# Fitting a minibinder to the helices of an odorant binding protein

The surface covered by this binder belongs to putative odorant binding protein 75 from Pteromalinae, and it is mostly helical. Along one side runs a helix in which aliphatic side chains are interspersed with polar and charged ones. Next to it lies a hydrophobic patch rich in aromatic rings, bordered by short loops. Every structure and every conclusion about binding described here was computed, not measured.

Target sequence: MRVLLVVVSVCFVGSYADYADDIRKLQEETKRIEEYRRPCLKEVGLYADPANGITSQPASSPTIGQIFCLWACLYRKNGSIRPDGSVDEAAVRSKNPELEGPLDVIISKCENQAGENTCKLAGCLAKAHFNLLE

Starting design, a 93-residue minibinder: KKIKFKDLAALFSNNLLFLHVYFDADEIDKILDKIFDKVKEINDDDDDDEKVKKIVLKILDRIPKRFFKEFLDNNDPDDFEDIVDDVLEEPPD

Predicted structure:
Amino acid sequence: MRVLLVVVSVCFVGSYADYADDIRKLQEETKRIEEYRRPCLKEVGLYADPANGITSQPASSPTIGQIFCLWACLYRKNGSIRPDGSVDEAAVRSKNPELEGPLDVIISKCENQAGENTCKLAGCLAKAHFNLLE
Amino acid sequence: KKIKFKDLAALFSNNLLFLHVYFDADEIDKILDKIFDKVKEINDDDDDDEKVKKIVLKILDRIPKRFFKEFLDNNDPDDFEDIVDDVLEEPPD
């Protein structure tokens, strides 16, 4: 009985572990990102409210500009945007393996549109990721 | 070449980053648990691991894209939890 239960549990855990191990790795990455999400929220003047999500103040929705600035802060923390505001193409490519097009063209377009405004730069890069650039 | 599921976190960290715009780690854990439950449901009825992996990738992209589009369109953002549930109920194709 116990040996059979252990064998069944190992077989089930084996199949379950393929997906569970992948999900656990995703959860570990979320914990790593959380280490800099909270400082980034504070930097851009946003708050995490369990009932309402991210707000610009209690019960207020953030503006698009605040969201772009939050992405800019997160991109800086993960290395996609360097401290001087430039895009690290290798970092972006390593974090976006689905990007098969000319990433240098996308980055150049976004840098031209944003100038020195890293919030606009981050917004453009996020739009590119979701195929929302026109 | 097939992409092993265990490499997804390192390869698609920006999808998690986009979820982190809207959710803290505890909320993302709940979203990932819902995705896992959906995957287990599909795996019980379907037997193709590659099909299941593509569905997970689509869900990880659809959720943050939907939230981003809601902000771009100035639609009512109060339905974030409904957006997650709606995406999980969409046919995977």

The binder met this surface with its first three helices. Mutations always refer to the binder, and each variant was made from, and compared with, the best design so far.

## The aromatic patch and the long target helix

The first variant combined K6→S and F18→L in helix 1. K6 only grazed target D22 and K25, whereas F18 sat among target W71, Y75, A126, H129 and F130. The pair yielded a binder predicted to grip less firmly than the start, and it was dropped. No reliable pose emerged. Losing a flat ring among so many aromatics is the likelier cause, though the serine was not tested separately.

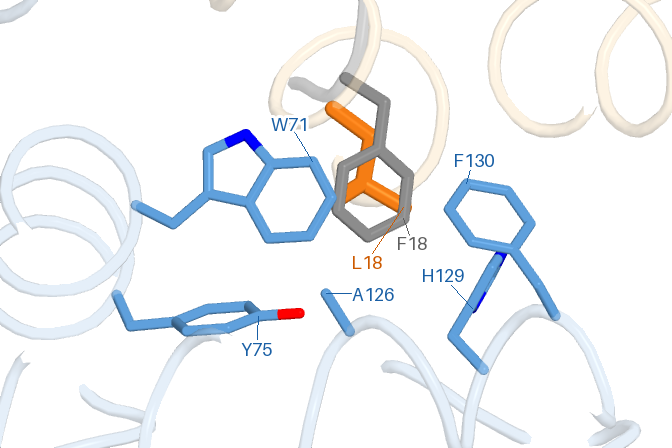
Binder F18→L beside target W71, Y75, A126, H129 and F130, with the old side chain gray, the new one orange and target residues blue. The close-ups each come from a single predicted structure, whose polar contacts are dashed; a bond that most other predictions lack is treated as absent in the text.

Next came D29→S, at a helix 2 position resting against target Q27, and K53→L, at a helix 3 position with no consistent contact. With these, the modelled complex seemed more tightly bound, and both were carried forward. S29 stayed against Q27 and added a hydrogen bond involving the backbone, while L53 still found no regular partner. Removing a carboxylate near an acid-rich target helix may have helped, but neither mutation can take the credit alone.

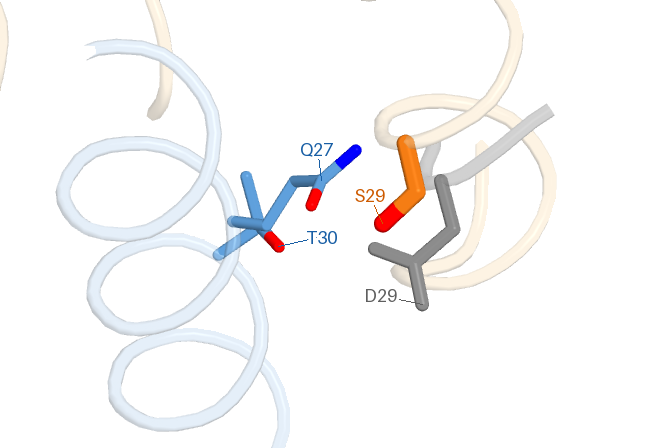
Binder D29→S with target Q27 and T30.

A9→V enlarged a helix 1 residue touching target E29, and the accompanying D76→Y replaced a loop aspartate hydrogen-bonded to target S61. Judged against the best design so far, the predicted hold was looser. The binder shifted, bringing V9 against target D22 and Y76 against target I64, and binder L11 and N14 lost their contacts with target P97 and N96. The new packing apparently did not repay the lost hydrogen bonds.

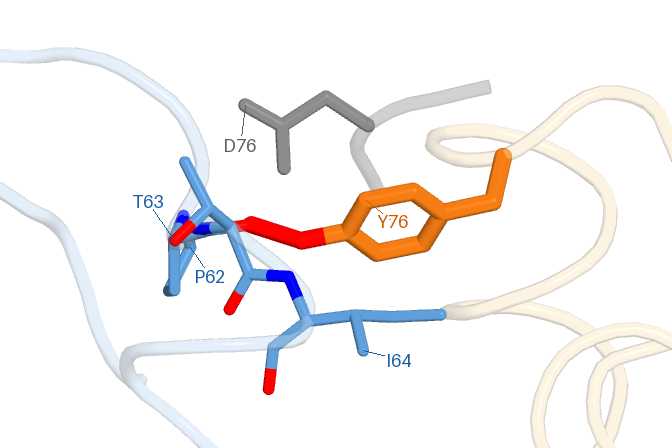
Binder D76→Y near target P62, T63 and I64, with the old binder superposed on the new pose.

L17→E was paired with F23→G. L17 lay against target Y36 and L74, while F23, in the loop after helix 1, only skimmed target R37. In the prediction, the pair appeared to impair binding severely, leaving no dependable pose. Burying a carboxylate beside hydrophobic side chains is expensive, and glycine may also have made the loop too mobile.

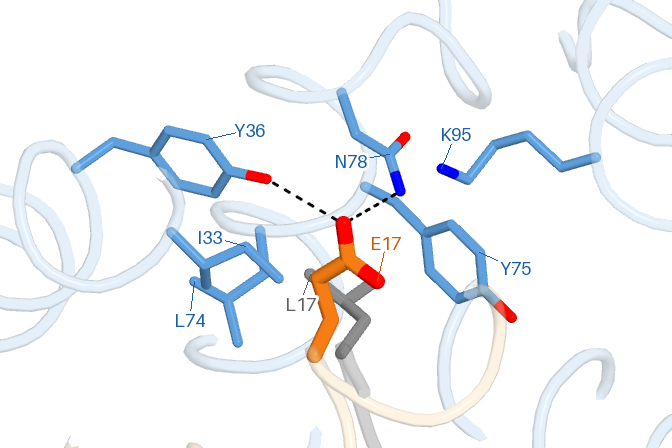
Binder L17→E among target I33, Y36, L74, Y75, N78 and K95.

Another helix 1 variant carried N14→Q and F18→H. N14 had hydrogen-bonded to target N78 and N96, and F18 had nestled against target W71, A126, H129 and F130. Predicted binding improved, and this became the best design so far. Q14 kept the bond to N78 and reached target K95. H18 stayed against W71, H129 and F130 and added a hydrogen bond to target Y75. Unlike leucine, histidine offers both a flat ring and polar atoms, which plausibly suits this spot, although Q14 may have contributed.

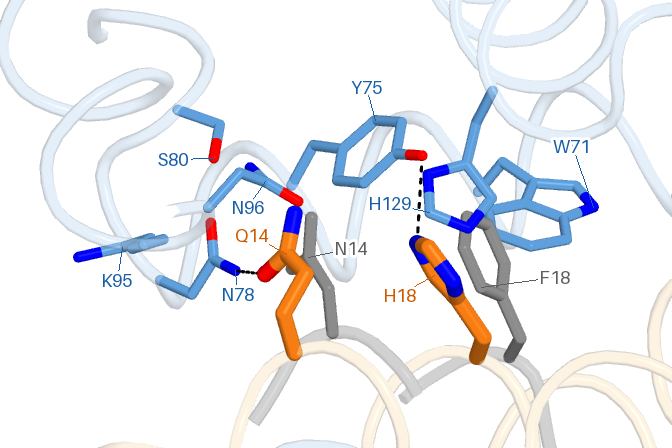
Binder F18→H and N14→Q with target W71, Y75, N78, K95, N96 and H129.

## Helix 3 and the neighborhood of helix 1

K65→I, F68→L and F71→L were made together in helix 3. K65 had hydrogen-bonded to the backbone of target F130 and leaned on F130 and L132. Binder F68 had touched the target's own F68, A126, K127, F130 and L132, and binder F71 had covered target P62 and I67. The computed result was a large loss of binding, with no trustworthy pose. Removing a hydrogen bond donor and shrinking both rings probably stripped too much from this face.

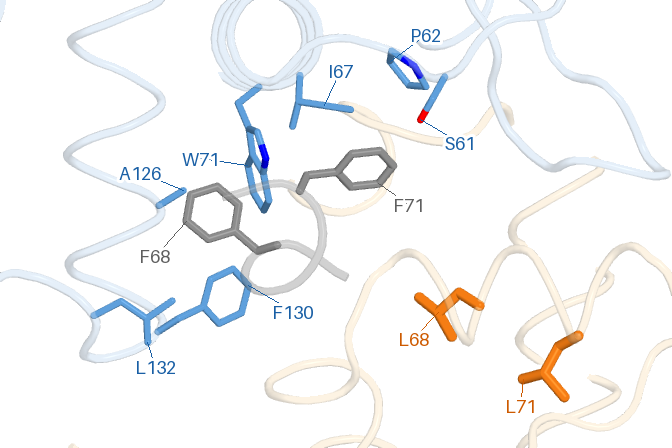
Binder F68→L and F71→L near target S61, P62, I67, W71, A126, F130 and L132, with the variant superposed on the earlier pose.

L17→Y came with Y22→Q. L17 was now tucked against target Y36, L74, Y75 and N78, while Y22 lightly brushed target R37, I54, I67 and W71. This binder was predicted to grip far less firmly. The pose moved, and Y17 met I33, Y36 and N78 but no longer L74 or Y75. Q22 only grazed R37 and I54. Tyrosine may be too long for the space leucine filled, and losing the ring at 22 may have added to the cost.

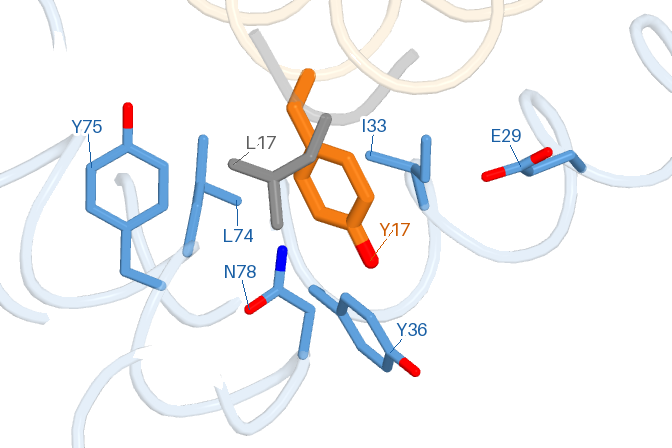
Binder L17→Y with target E29, I33, Y36, L74, Y75 and N78.

F23→D, V39→I and L72→H followed. F23 had a backbone hydrogen bond with target R37, V39 had no lasting contact, and L72 in helix 3 lay against target I64, F68 and K127. The modelled complex seemed much more loosely bound, and no convincing pose was found. An aspartate near R37 might look attractive, but it did not rescue this combination, which also put a polar ring in a largely hydrophobic spot.

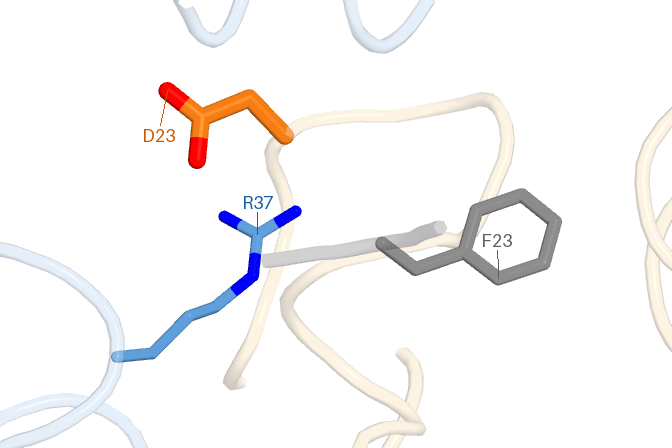
Binder F23→D beside target R37, with the variant superposed on the earlier pose.

E27→M altered a helix 2 residue that just reached target P50. Its companion, D61→E, lengthened a helix 3 residue that hydrogen-bonded to target H129 and touched F130. The predicted hold was about as firm as before, and neither mutation was kept. M27 settled against target G53, while E61 retained F130 but lost the hydrogen bond. Either both changes mattered little or their effects cancelled.

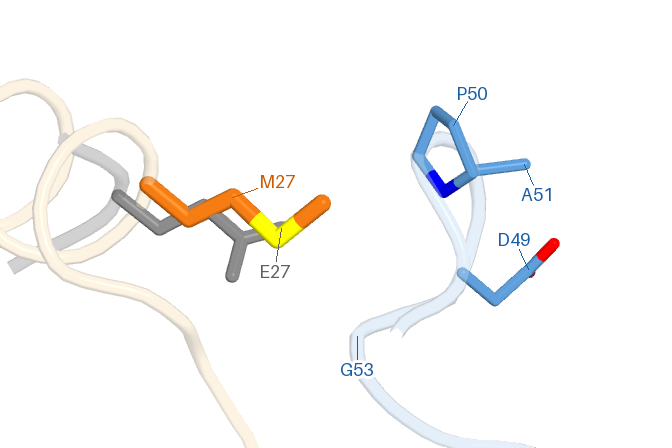
Binder E27→M near target D49, P50, A51 and G53.

S13→N, V21→A and D61→H were then combined. S13 had hydrogen-bonded to target E29, V21 had touched target W71, and D61 still had its contacts with H129 and F130. Together they appeared to improve binding in the model, and all three were carried forward. N13 preserved the bond to E29, A21 contacted both I67 and W71, and H61 lay against H129 and F130. Binder A10 also reached target K95, while binder Q14 and N15 engaged H129, the latter by a hydrogen bond. A smaller residue at 21 may have let helix 1 seat more closely, but its effect was not isolated.

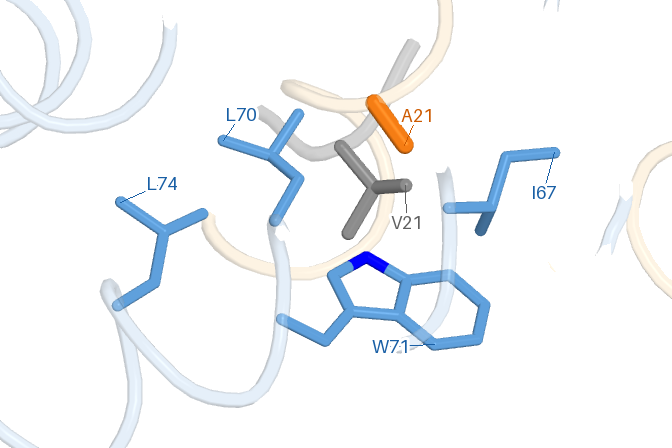
Binder V21→A with target I67, L70, W71 and L74.

## Contacts around target L26, T30 and F130

A9→M and P64→A were tried together. A9 by now had no steady partner, and P64 in helix 3 rested on target F130. Predicted binding deteriorated sharply. M9 reached target L26 and A64 still touched F130, but binder A10, Y22 and F68 lost contact with target K95, W71 and I64, respectively. The long methionine may have nudged the binder out of place, or proline's rigidity may have been missed.

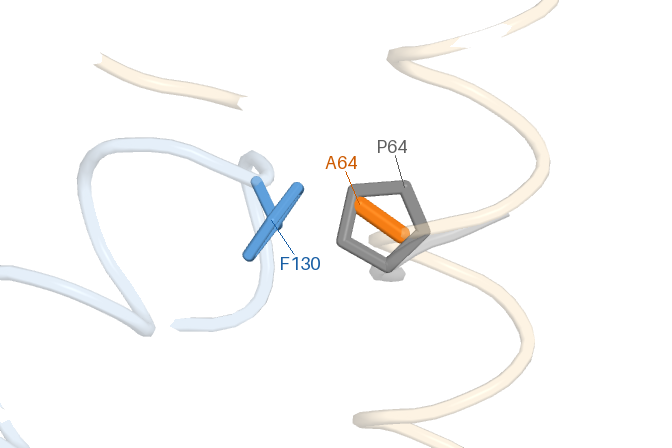
Binder P64→A beside target F130.

L16→I changed a helix 1 residue lying against target E29, and I83→V a helix 4 residue with no regular target contact. The computed outcome was a heavy loss of binding. I16 touched target L26, T30 and I33, while binder F5 left target K25 and binder D76 lost its bond to target S61. The contacts do not readily explain so large a drop. Branching near the backbone may have strained the helices.

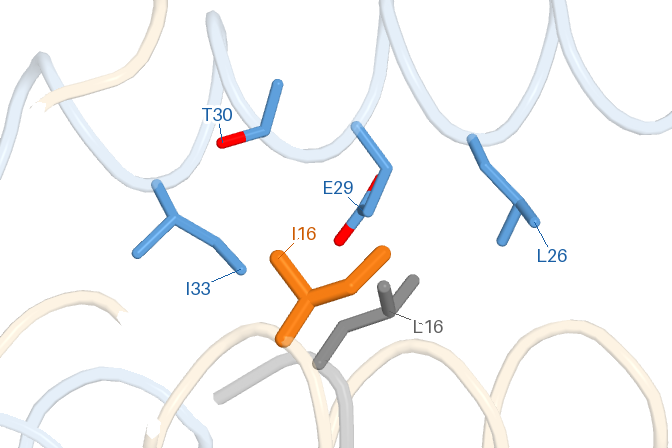
Binder L16→I with target L26, E29, T30 and I33.

A9→M was also paired with L72→E, replacing the same free alanine and a leucine set against target I64 and K127. The resulting binder was expected to grip far less firmly. In a shifted pose, M9 touched target D22 and L26, but E72 held no contact, even with K127. Binder N13 lost its bond to target E29, and binder D7 came close to the like-charged target E98. Position 72 probably needs hydrophobic packing, though methionine at 9 was again a suspect.

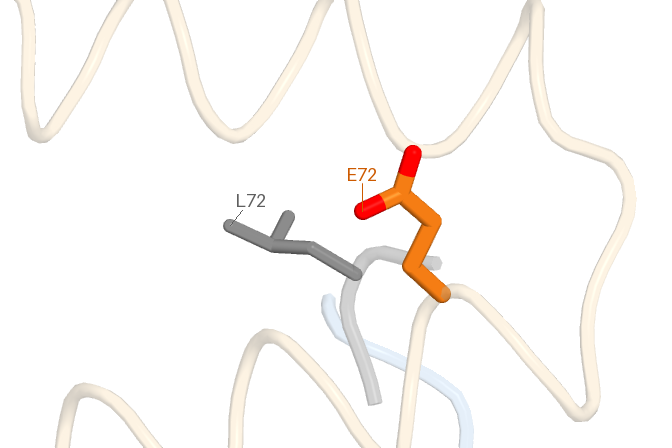
Binder L72→E, with the old binder superposed on the new pose and no target residue near enough to draw.

A25→I was made with D49→G. A25 in helix 2 fitted against target T30, K31 and E34, with a backbone hydrogen bond to E34, while D49 scarcely reached target Y19. The modelled complex seemed more loosely bound. The binder moved, leaving I25 against E34 and R37 without that bond, and G49 without a partner. The site may be too tight for isoleucine, and glycine could have weakened helix 3.

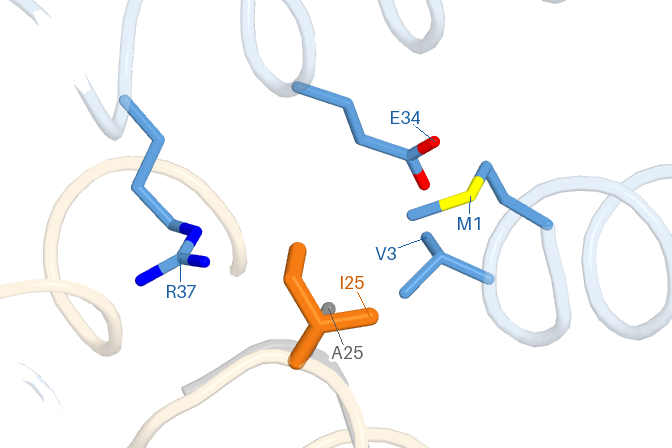
Binder A25→I near target M1, V3, E34 and R37, with the old binder superposed on the new pose.

## The pocket at target W71 and its surroundings

F5→Y and A21→L both enlarged helix 1 residues. F5 had lain across target K25 and L26, and A21 against target I67 and W71. The predicted hold was much looser. Y5 only skimmed D22 and K25. L21 additionally reached target I54 and L70, but binder H18 lost its backbone hydrogen bond with W71 and binder Y22 lost touch with that ring. Leucine may have propped the helix away, consistent with the earlier variant that did well with alanine.

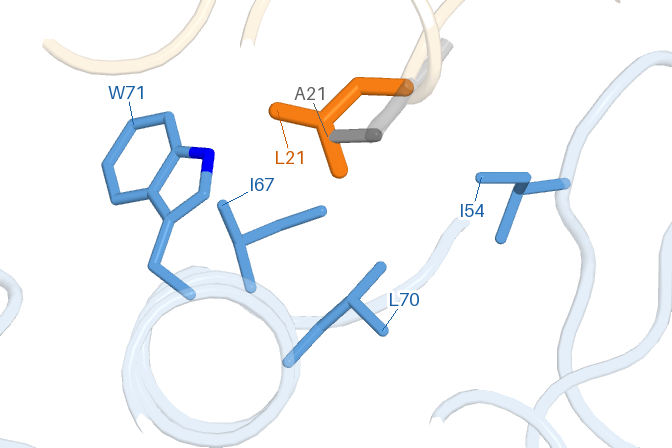
Binder A21→L with target I54, I67, L70 and W71.

L17→N and H18→I changed adjacent residues. L17 had contacted target L74, Y75 and N78. H18 had sat among target W71, Y75, H129 and F130, hydrogen-bonding to Y75 and, through the backbone, to W71. The pair appeared to impair predicted binding greatly. N17 left its old partners for I33 and a hydrogen bond to Y36. I18 kept W71 and H129 and touched A126, but gave up Y75 and F130. As with leucine at 18, an aliphatic side chain seemed a poor substitute for a ring, though the change at 17 could explain much of the loss.

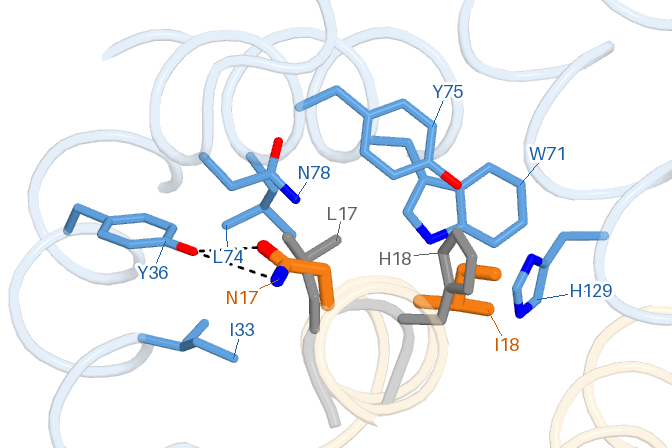
Binder H18→I and L17→N with target I33, Y36, W71, L74, Y75, N78 and H129.

A25→V and L72→K replaced the alanine against target T30, K31 and E34 and the leucine against target I64 and K127. Computed binding deteriorated steeply. V25 kept those neighbors but not the backbone bond, and nearby binder H20 lost a hydrogen bond to T30. K72 touched I64 but left K127, perhaps repelled by its charge. This fits a preference for a small residue at 25 and a nonpolar one at 72.

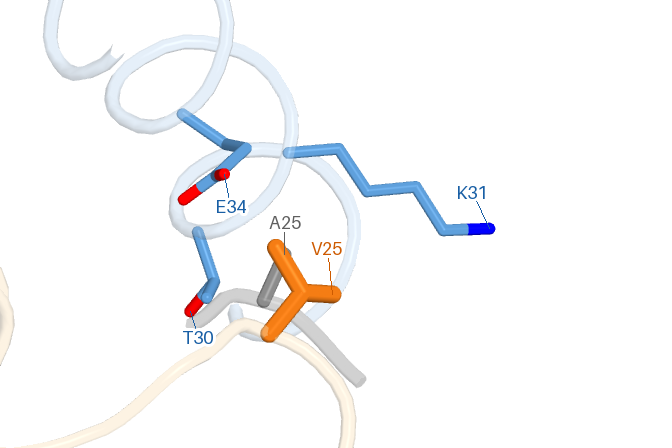
Binder A25→V with target T30, K31 and E34.

F12→A and P64→A trimmed residues resting on target L26 and F130, respectively. The prediction was a loss of binding. A12 hardly reached L26, and although A64 kept F130, binder F5, Y22 and L72 lost target K25, W71 and K127. Removing the ring at 12 probably cost packing. Both variants with A64 lost the Y22 contact, hinting that proline helped position the binder.

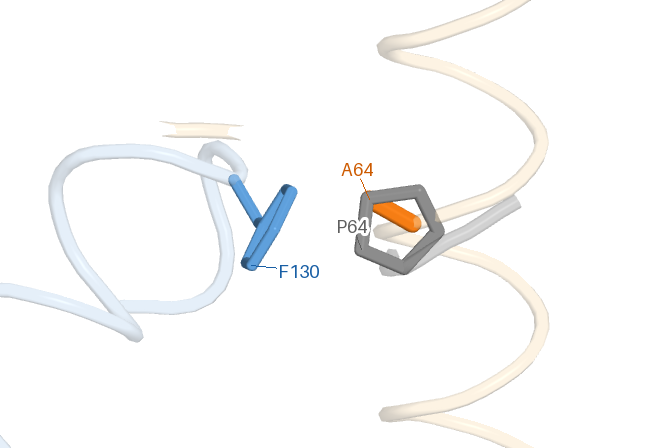
Binder P64→A next to target F130.

## What this surface wants

The best design overall carried S13→N, N14→Q, F18→H, V21→A, D29→S, K53→L and D61→H. It was predicted to bind far better than the start, with a confidently modelled interface.

Final design: KKIKFKDLAALFNQNLLHLHAYFDADEISKILDKIFDKVKEINDDDDDDEKVLKIVLKILHRIPKRFFKEFLDNNDPDDFEDIVDDVLEEPPD

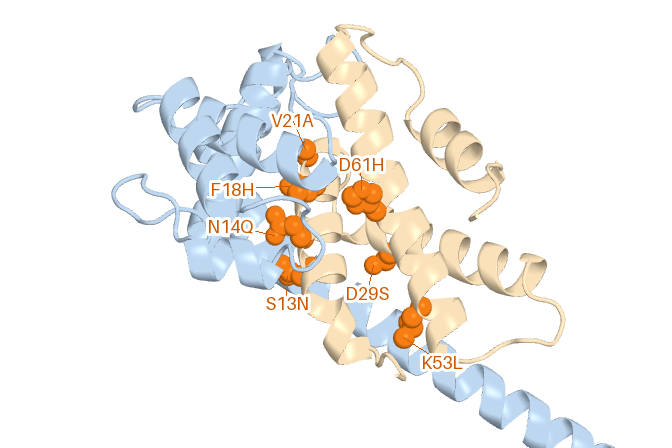
The whole final complex, with the target pale blue, the binder pale orange and side chains that differ from the start as orange spheres.

Since mutations always came in groups, preferences at single positions are inferences. In binder helix 1, the predictions favor leucine at 17 against target L74 and Y75, a ring capable of hydrogen bonding at 18 among target W71, Y75 and F130, and a small residue at 21. They also favor keeping binder F5 and F12 over target L26, leucine at 16, and polar side chains at 13 to 15 near target E29 and H129.

In helix 2, they favor alanine at 25, close to target T30 and E34, and serine at 29 beside target Q27. In helix 3, they favor H61, P64 and K65 around target F130, phenylalanines at 68 and 71, and leucine at 72 against target I64, with the loop residue D76 bonding to target S61.

The changes to avoid, according to the predictions, are added bulk at 9, 21 or 25, polar or charged replacements for the leucines at 17 and 72, and removal of aromatic rings at the interface. A side chain that gained neighbors often came with contacts lost elsewhere, so the models favored close seating of the whole binder over extra packing at one spot.